Mutations in a nanobody designed against a RidA family protein

A binder at this site on a RidA family protein from Rhodospirillales had to cover a surface of mixed chemistry. Helices presented phenylalanines and small aliphatic residues among glutamates, lysine and arginine, while adjoining loops added more acidic groups. The problem was to bury the hydrophobic parts without depriving nearby charges of water or a polar partner.

Target sequence: MKMINHQPATVHKPFSAYALATEVQDATRWLHISGQVGADSDGNPVEGIEGQLEAIFFKLGEILKEAGMDRTNLVKITIFLTRAEDAGVMRKVRDRFMAGHLCASSLLIVAGLSSPNWLAEVEAVAAA

Starting nanobody sequence (114 residues): DVQLQESGGGLVQAGGSLRLSCAASGSVDIFLVMGWWRQAPGKEREFVARIYIAGATELADSVKGRFTISIDSAENTLALQMNRLKPEDTAVYYCFAFGSEEYWGQGTQVTVSS

Backbone model:
């Protein structure tokens, strides 16, 4: 499998640590990861937005590992926040998890998630 | 290259206490979570406690009320305070950390005699 990030000269650079496009060539496996909310192993909300994001990316790492993958297999992530002011802490936690891996990304501020207890949700696609 | 080094294991009587420590070779700021897992002879490795770097904690049901997990960010150490120890707490205890990758210590033996 080959993963190629594109940056057209005529398009502005990303505003943070993501890629404008991630192309996948010759993948034999695709992993679609359901949106993860900031729950602990008992399903209870982790306290605070930063803790919820830490739990989210930890769970993404565990799901990837179960499939024999890691963060470098991530092709696209989609991040849902309920509050715009949390974008900075999201970028901090995401970048700590990604550790220089860049992939396609969308960030959305949404009116709500499946419960008011959830401050964030992240879904992802990976390939190998 | 991140290394985790456990200390504080040993032999203790039932009802006693131990404090485990885990030193990280780099800053804990590269992690999202740290924690403790344990493995008793003939059993699968099992979750004991987790701390999210922002401060939230999670404990396995079997240790709630008896164990406390904490981070000393000035010392870059993870701690597990284990009180009211039981023979069934006998295991090798492993320090765990996760950031962009997963890291494990070598383990420290805790033996609780009846």
């Amino acid at each position: 499998m080959k993963m190629i990030n594109h940056q057209p000269a005529t398009v502005h650079k990303p505003f943070s640590a993501y890629a404008l496009a991630t192309e996948v060539q010759d993948a034999t496996r695709w992993l679609h990861i359901s949106g993860q909310v900031g729950a602990d192993s008992d399903g209870n909300p982790v306290e605070g937005i930063e803790g919820q994001l830490e739990a989210i990316f930890f769970k993404l790492g565990e799901i990837l590992k179960e499939a024999g993958m890691d963060r470098t297999n991530l092709v696209k992530i989609t991040i849902f926040l309920t509050r715009a002011e949390d974008a900075g802490v999201m970028r901090k936690v995401r970048d700590r998890f990604m550790a220089g891996h860049l992939c396609a990304s969308s960030l959305l501020i949404v009116a709500g998630l499946s419960s008011p207890n959830w401050l964030a949700e992240v879904e992802a696609v990976a390939a190998a | 290259d991140v290394q985790l080094q456990e200390s504080g294991g040993g032999l203790v009587q039932a009802g006693g206490s131990l404090r485990l420590s885990c030193a990280a070779s780099g800053s804990v700021d590269i992690f999202l979570v740290m924690g403790w897992w344990r493995q008793a002879p003939g059993k699968e490795r099992e979750f004991v406690a987790r701390i999210y770097i922002a401060g939230a904690t999670e404990l396995a049901d079997s240790v709630k009320g008896r164990f406390t997990i904490s981070i000393d960010s000035a010392e870059n150490t993870l701690a597990l305070q284990m009180n009211r120890l039981k023979p069934e707490d006998t295991a090798v205890y492993y320090c765990f950390a996760f950031g962009s990758e997963e890291y494990w210590g070598q383990g420290t033996q805790v033996t609780v005699s009846s």

All structures and outcomes were computational predictions, and none was tested by experiment. Residues were numbered sequentially along each chain, without an antibody numbering scheme. Every mutation was in the nanobody, and each mutant was built from and compared with the baseline, the best design up to that point.

The first mutant carried V33F in CDR1, where valine rested against the target's F58. It ranked far lower than the baseline, and no reliable complex could be modelled. Phenylalanine kept the position hydrophobic, so its much larger ring may simply have lacked room.

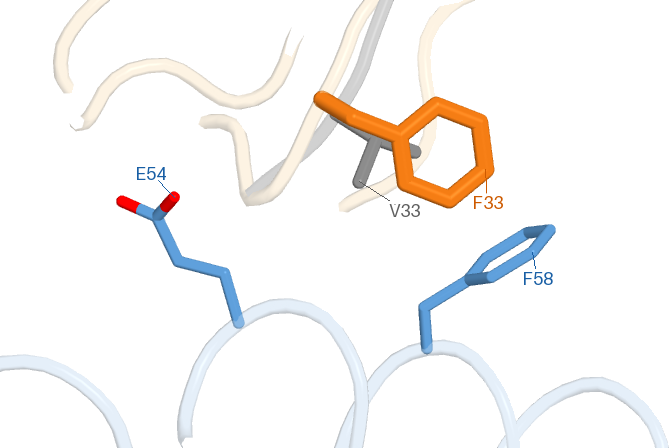
V33F overlaid on the earlier pose near target E54 and F58, with the old side chain in gray, the new one in orange and target residues in blue. In every panel, a dashed line is a polar contact in that particular model; the description keeps to bonds found in a majority of the models.

I30T in CDR1 was combined with I53L and A54S in CDR2. I30 only grazed target R96, the backbones of I53 and A54 hydrogen-bonded to target E54, and A54 also lay against target E50. The combination was predicted to impair binding. The old contacts persisted and S54 added a hydrogen bond to target E54, so the contacts did not explain the loss.

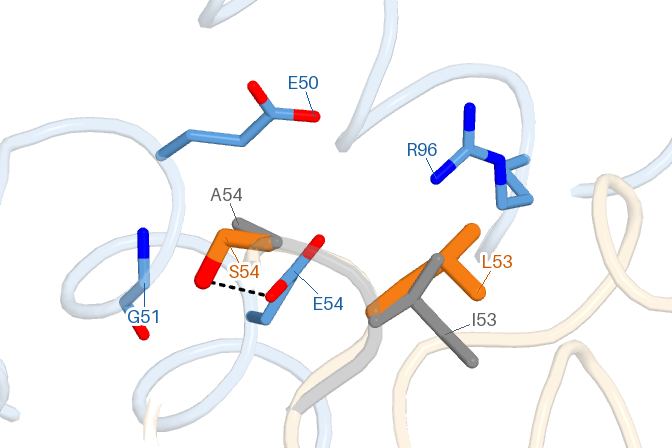
A54S and I53L with target E50, G51, E54 and R96.

Y52G in CDR2 was tested with S100D and E101D in CDR3. Y52 covered target V46, E54 and A55, while S100 touched target R71 and E101 formed a salt bridge with it. A large predicted loss followed, with no dependable placement of the nanobody. Removing the tyrosine ring could have left a cavity, although the CDR3 mutations might also have contributed.

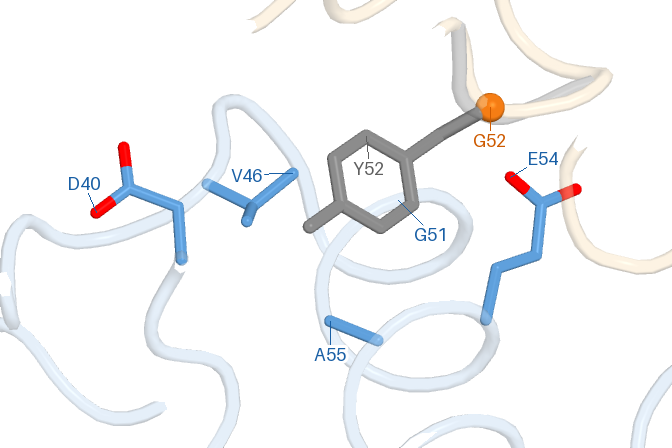
Y52G overlaid on the earlier pose, with target V46, E54 and A55.

S100L changed only the serine beside target R71. This mutant was expected to be a much weaker binder, and its binding orientation was uncertain. A bulky, branched side chain was probably hard to accommodate next to the arginine.

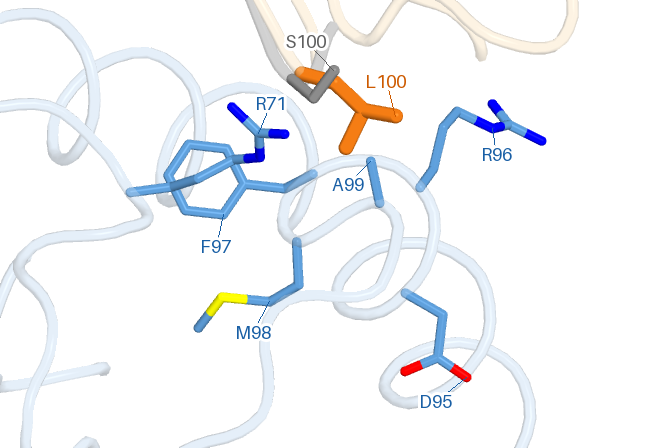
S100L overlaid on the earlier pose, with target R71, F97 and A99.

Another mutant joined F31Y, Y52K and S100G. The backbone of F31 in CDR1 hydrogen-bonded to target R96, Y52 lay over target V46, E54 and A55, and S100 met target R71. Together the mutations were expected to hurt severely, and the model gave no credible complex. Lysine could in principle have paired with target E54, but may have been a poor substitute for a broad ring over valine and alanine. Its effect was not isolated.

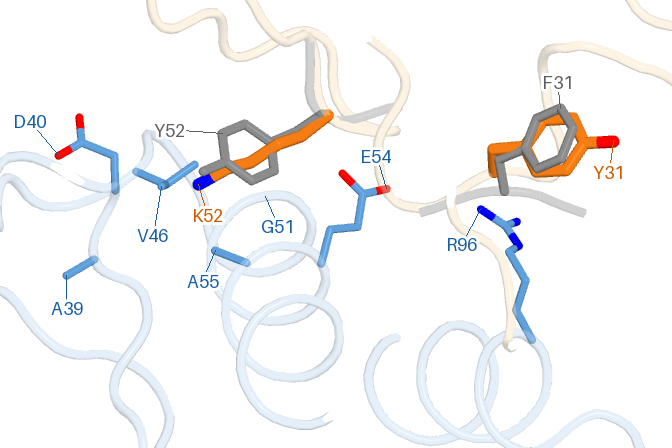
Y52K and F31Y overlaid on the earlier pose, with target V46, E54, A55 and R96.

D29N, Y52D and E58P came next. D29 in CDR1 made a backbone hydrogen bond to target R96, and Y52 occupied the patch around target A55. E58 in CDR2 hydrogen-bonded to target S41, although it sat close to the like charge of target D40. The mutant ranked far below the baseline and could not be placed reliably. Possible causes included repulsion between the new aspartate and target E54, and proline's inability to replace the glutamate's hydrogen bonds.

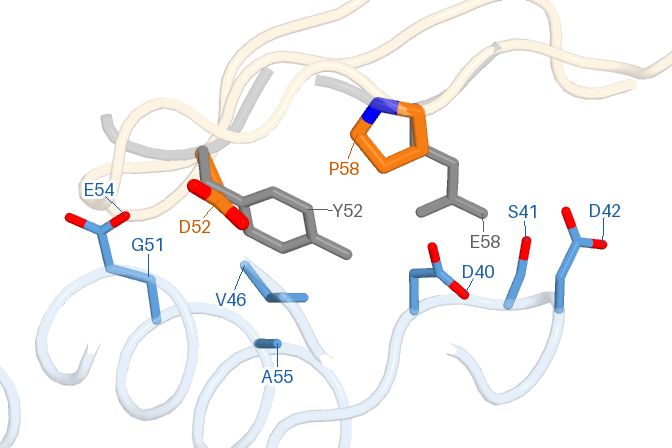
Y52D and E58P overlaid on the earlier pose, with target D40, S41, V46 and E54.

D29Q and L32F in CDR1 were combined with R50K in CDR2. D29 bonded to target R96 through its backbone, L32 nestled among target E54, F57, R96 and F97, and R50 leaned on target F58. The set was predicted to impair binding greatly, leaving the arrangement of the two chains unresolved. Phenylalanine may have overfilled the leucine's niche, or lysine may have covered target F58 less well than arginine.

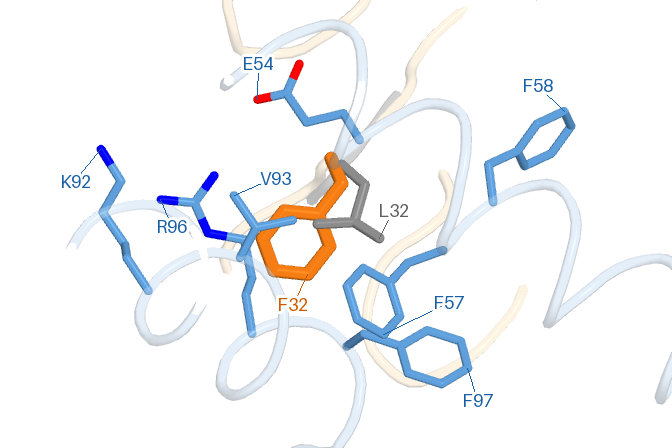
L32F overlaid on the earlier pose, with target E54, F57, R96 and F97.

Y52N, I53H and A54Y altered consecutive CDR2 residues. The originals covered target V46, E50 and A55 and engaged target E54 through both side-chain contact and backbone hydrogen bonds. The predicted loss was again large, with no trustworthy model of the complex. Taking a ring from position 52 and adding bulk at position 54 could have disturbed the fit of the whole loop.

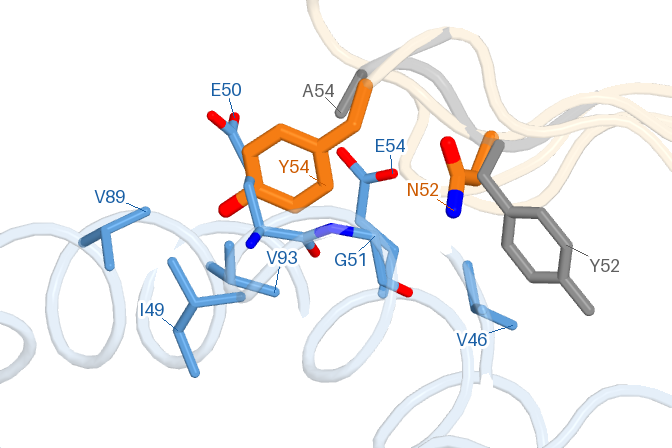
Y52N and A54Y overlaid on the earlier pose, with target V46, E50, G51 and E54.

The next mutant carried D29G, R50K and I53L. The backbones of D29 and I53 bonded to target R96 and E54, respectively, and R50 contacted target F58. It was expected to bind much more weakly, and no convincing bound structure emerged. R50K and I53L had each appeared in a lower-ranked mutant before, but neither could be singled out, and glycine might also have loosened CDR1.

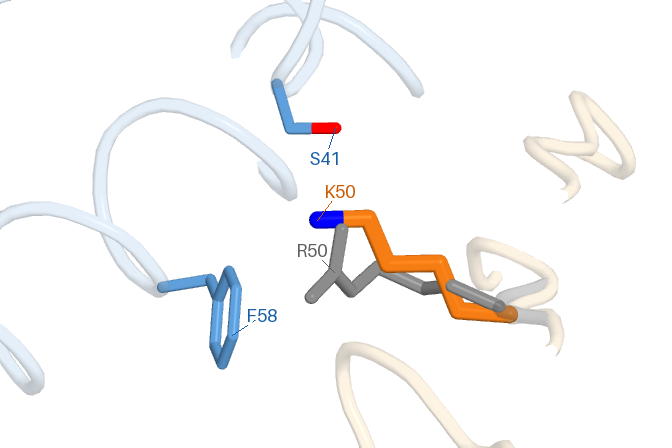
R50K overlaid on the earlier pose, with target S41 and F58.

R50Q replaced only the arginine lying against target F58. It was expected to hurt badly, and the nanobody's position became uncertain. Arginine's long chain and flat, charged guanidinium group suit an aromatic neighbor, and shorter, neutral glutamine probably could not reproduce that fit. The R50K mutants were consistent with a need for arginine's shape as well as its charge.

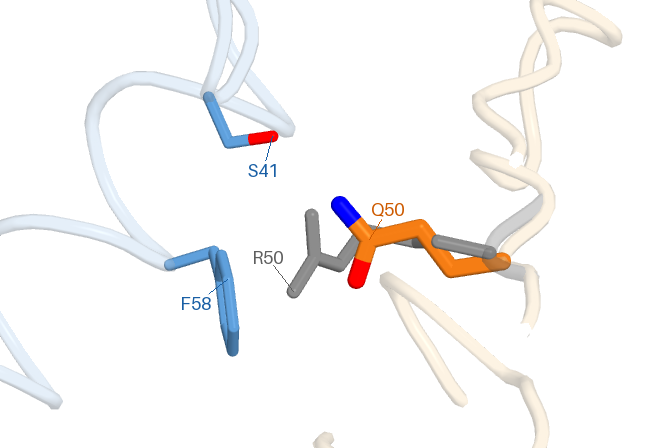
R50Q overlaid on the earlier pose, with target S41 and F58.

I53M changed a CDR2 residue that engaged target E54 through its backbone. The mutation was predicted to improve binding, and this mutant became the baseline. M53 kept the hydrogen bond, while elsewhere the salt bridge from E101 to target R71 disappeared. The contacts did not account for the gain, although a flexible, unbranched side chain may have let the loop settle more easily.

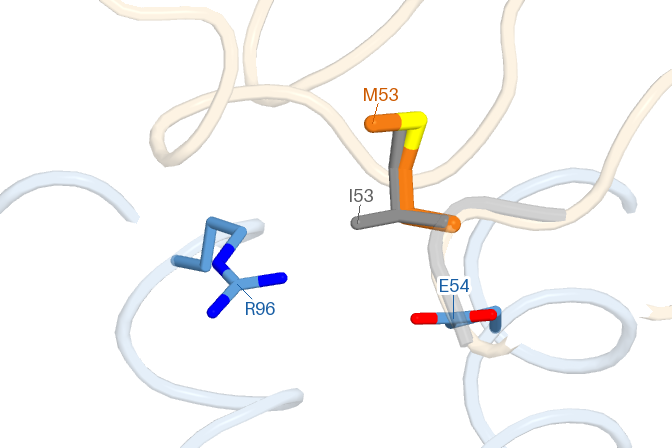
I53M with target E54 and R96.

On this baseline, V33G removed the side chain that met target F58. The mutant ranked far lower and yielded no reliable complex. Glycine probably left a gap and made the loop more flexible. Together with V33F, the result suggested that this position needed a hydrophobic side chain close to valine in size.

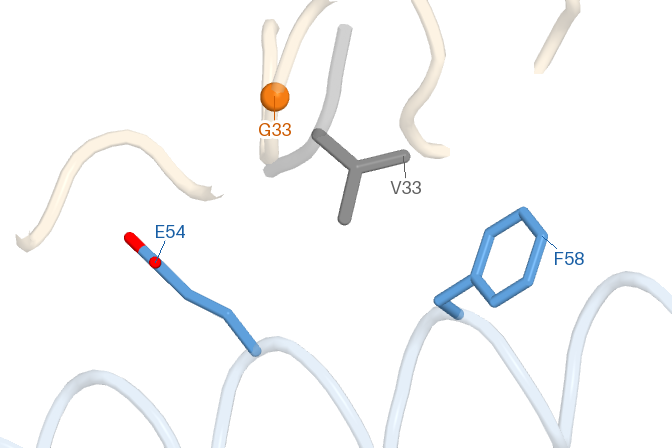
V33G with target E54 and F58.

D29S was combined with the CDR3 mutations F98Y and E101Q. D29 made its backbone bond to target R96, F98 lay across target F58, G61 and F97, and E101 by now only brushed target R71. The result was a predicted gain, and all three mutations were carried into the baseline. S29 kept the backbone bond, Y98 covered the same patch, and Q101 had no persistent contact with the target. Shedding two negative charges may have suited this partly acidic site, or the tyrosine hydroxyl may have suited the polar rim of the patch, but no mutation could be credited alone.

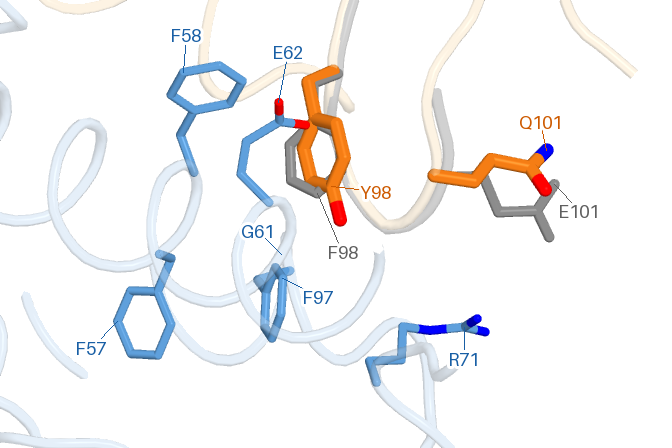
F98Y and E101Q with target F58, G61, R71 and F97.

L32P, E58L and S100T together touched all three CDRs. L32 filled the niche by target F57 and F97, E58 hydrogen-bonded to target S41 near D40, and S100 adjoined target R71. They were predicted to impair binding severely, and the binding mode was left undefined. Proline could have distorted CDR1, while leucine at position 58 removed a possible charge repulsion only at the cost of the side chain's hydrogen bonding.

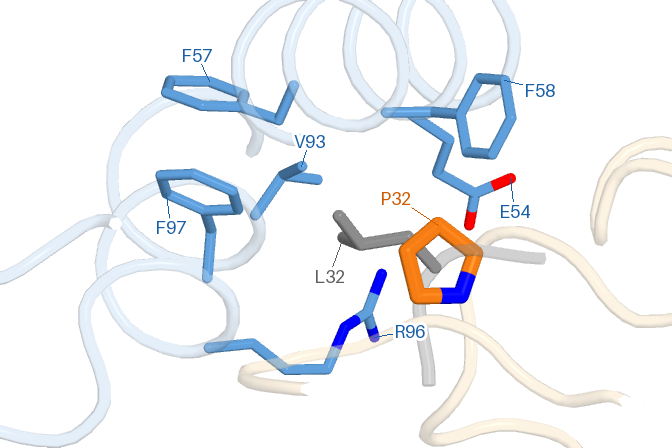
L32P with target E54, F57, R96 and F97.

A54T enlarged the alanine that sat against target E50 and bonded through its backbone to target E54. The mutant was expected to be a far weaker binder, with no dependable bound structure. The loop probably approached the target helix too closely to admit a branched side chain, consistent with the lower ranks of the mutants containing A54S or A54Y.

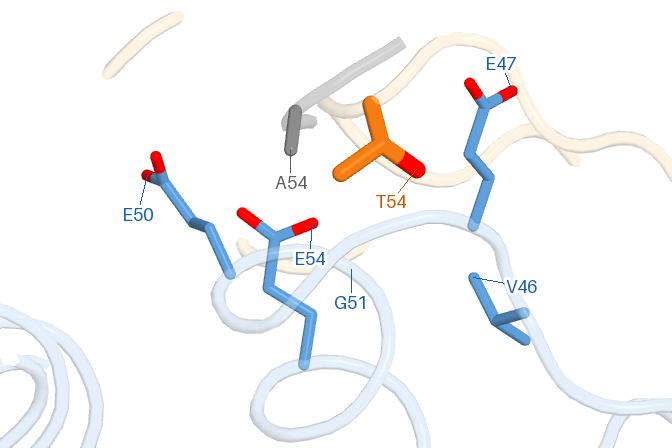
A54T with target E50, G51 and E54.

S100P replaced the CDR3 serine next to target R71. It ranked lower than the baseline. Proline kept that contact and also reached target F97 and A99, so wider contact did not bring a predicted gain. Its rigid ring may have strained the loop, and the result with leucine likewise suggested little tolerance for extra bulk here.

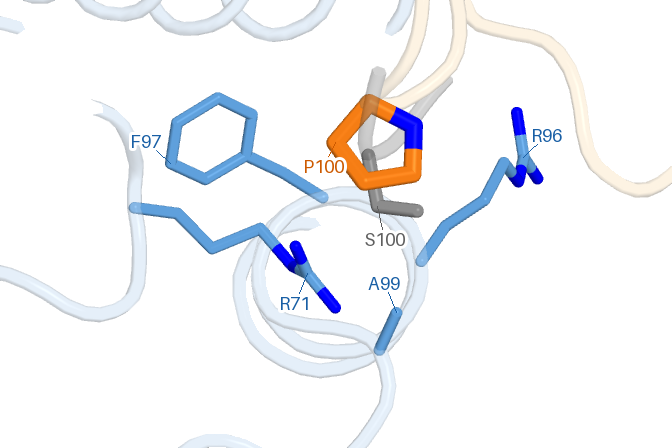
S100P with target R71, F97 and A99.

L32E put a carboxylate in place of the leucine enclosed by target E54, F57, R96 and F97. A large predicted loss resulted, and the chains could not be positioned with confidence. Although target R96 offered a possible partner, burying a charge beside the phenylalanines and target E54 probably cost more than any pairing could repay.

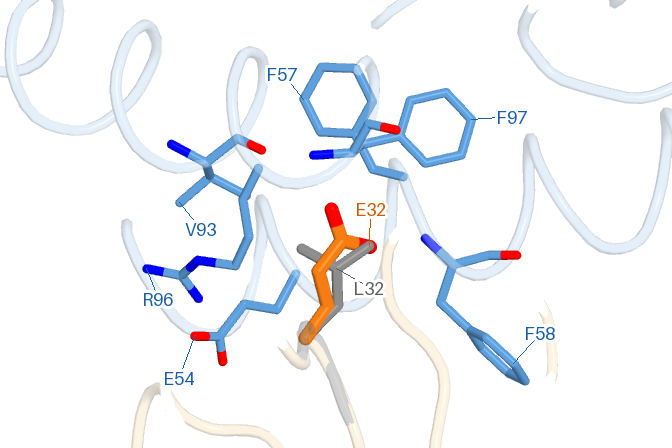
L32E overlaid on the earlier pose, with target E54, F57, R96 and F97.

M53F and A54S were tested with Y98F, which restored the starting residue. M53 and A54 made backbone bonds to target E54, A54 touched target E50, and Y98 covered target F58, G61 and F97. The combination was expected to hurt greatly. The residues at these positions kept their contacts, F53 reached target R96, and S54 added a hydrogen bond to target E54, but the backbone bond from F31 to target R96 was lost. The new ring at position 53 may have disturbed the arginine, although the effects of the three mutations could not be separated.

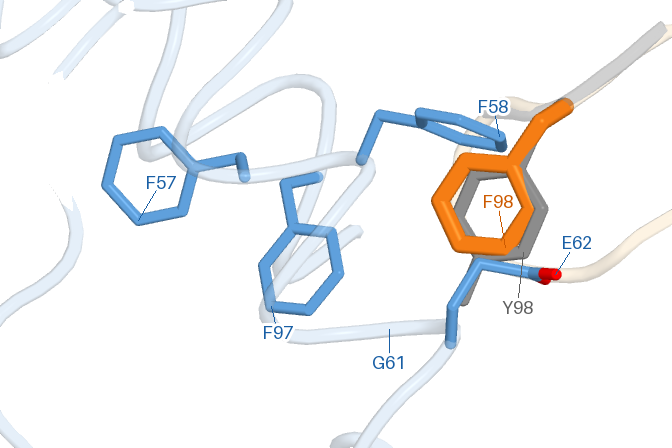
Y98F with target F57, F58, G61, E62 and F97.

The best design overall carried D29S, I53M, F98Y and E101Q. It ranked higher than the starting nanobody, and its interface was predicted with confidence.

Final nanobody sequence: DVQLQESGGGLVQAGGSLRLSCAASGSVSIFLVMGWWRQAPGKEREFVARIYMAGATELADSVKGRFTISIDSAENTLALQMNRLKPEDTAVYYCFAYGSQEYWGQGTQVTVSS

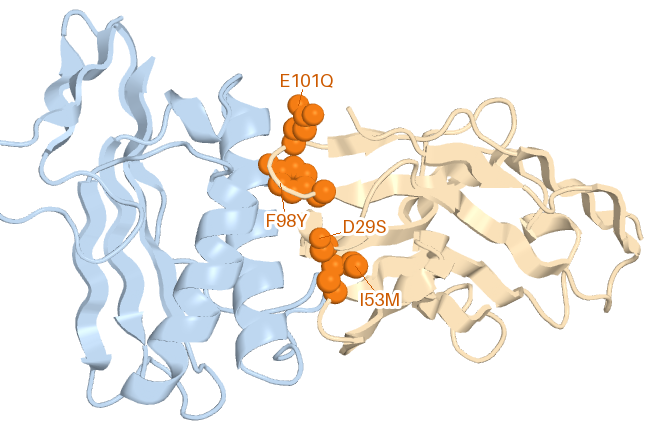
The final complex, with the target in pale blue, the nanobody in pale orange and the side chains that differ from the start as orange spheres.

For this target, the predictions favored a closely fitted, largely hydrophobic center. Nanobody L32 filled the niche by target F57 and F97, while nanobody V33, R50, F96 and Y98 surrounded target F58. The preferred side chains were leucine at position 32, valine at 33, arginine at 50 and an aromatic ring at 98. Tyrosine at 52 also appeared important for covering target V46 and A55, although it was only replaced alongside other mutations.

Around that center, the models favored methionine at position 53, alanine at 54 and serine at 100, with backbone hydrogen bonds from CDR1 to target R96 and from CDR2 to target E54. At the rim, nanobody E58 bonded to target S41, E102 paired with target K65, and framework K64 paired with target D42 despite the like charge of nanobody D61 nearby. The salt bridge to target R71 was dispensable. The predictions argued against burying a charge at position 32, greatly enlarging or removing the side chain at 33, shortening the one at 50, and adding bulk at 54 or 100, even where it brought extra contacts.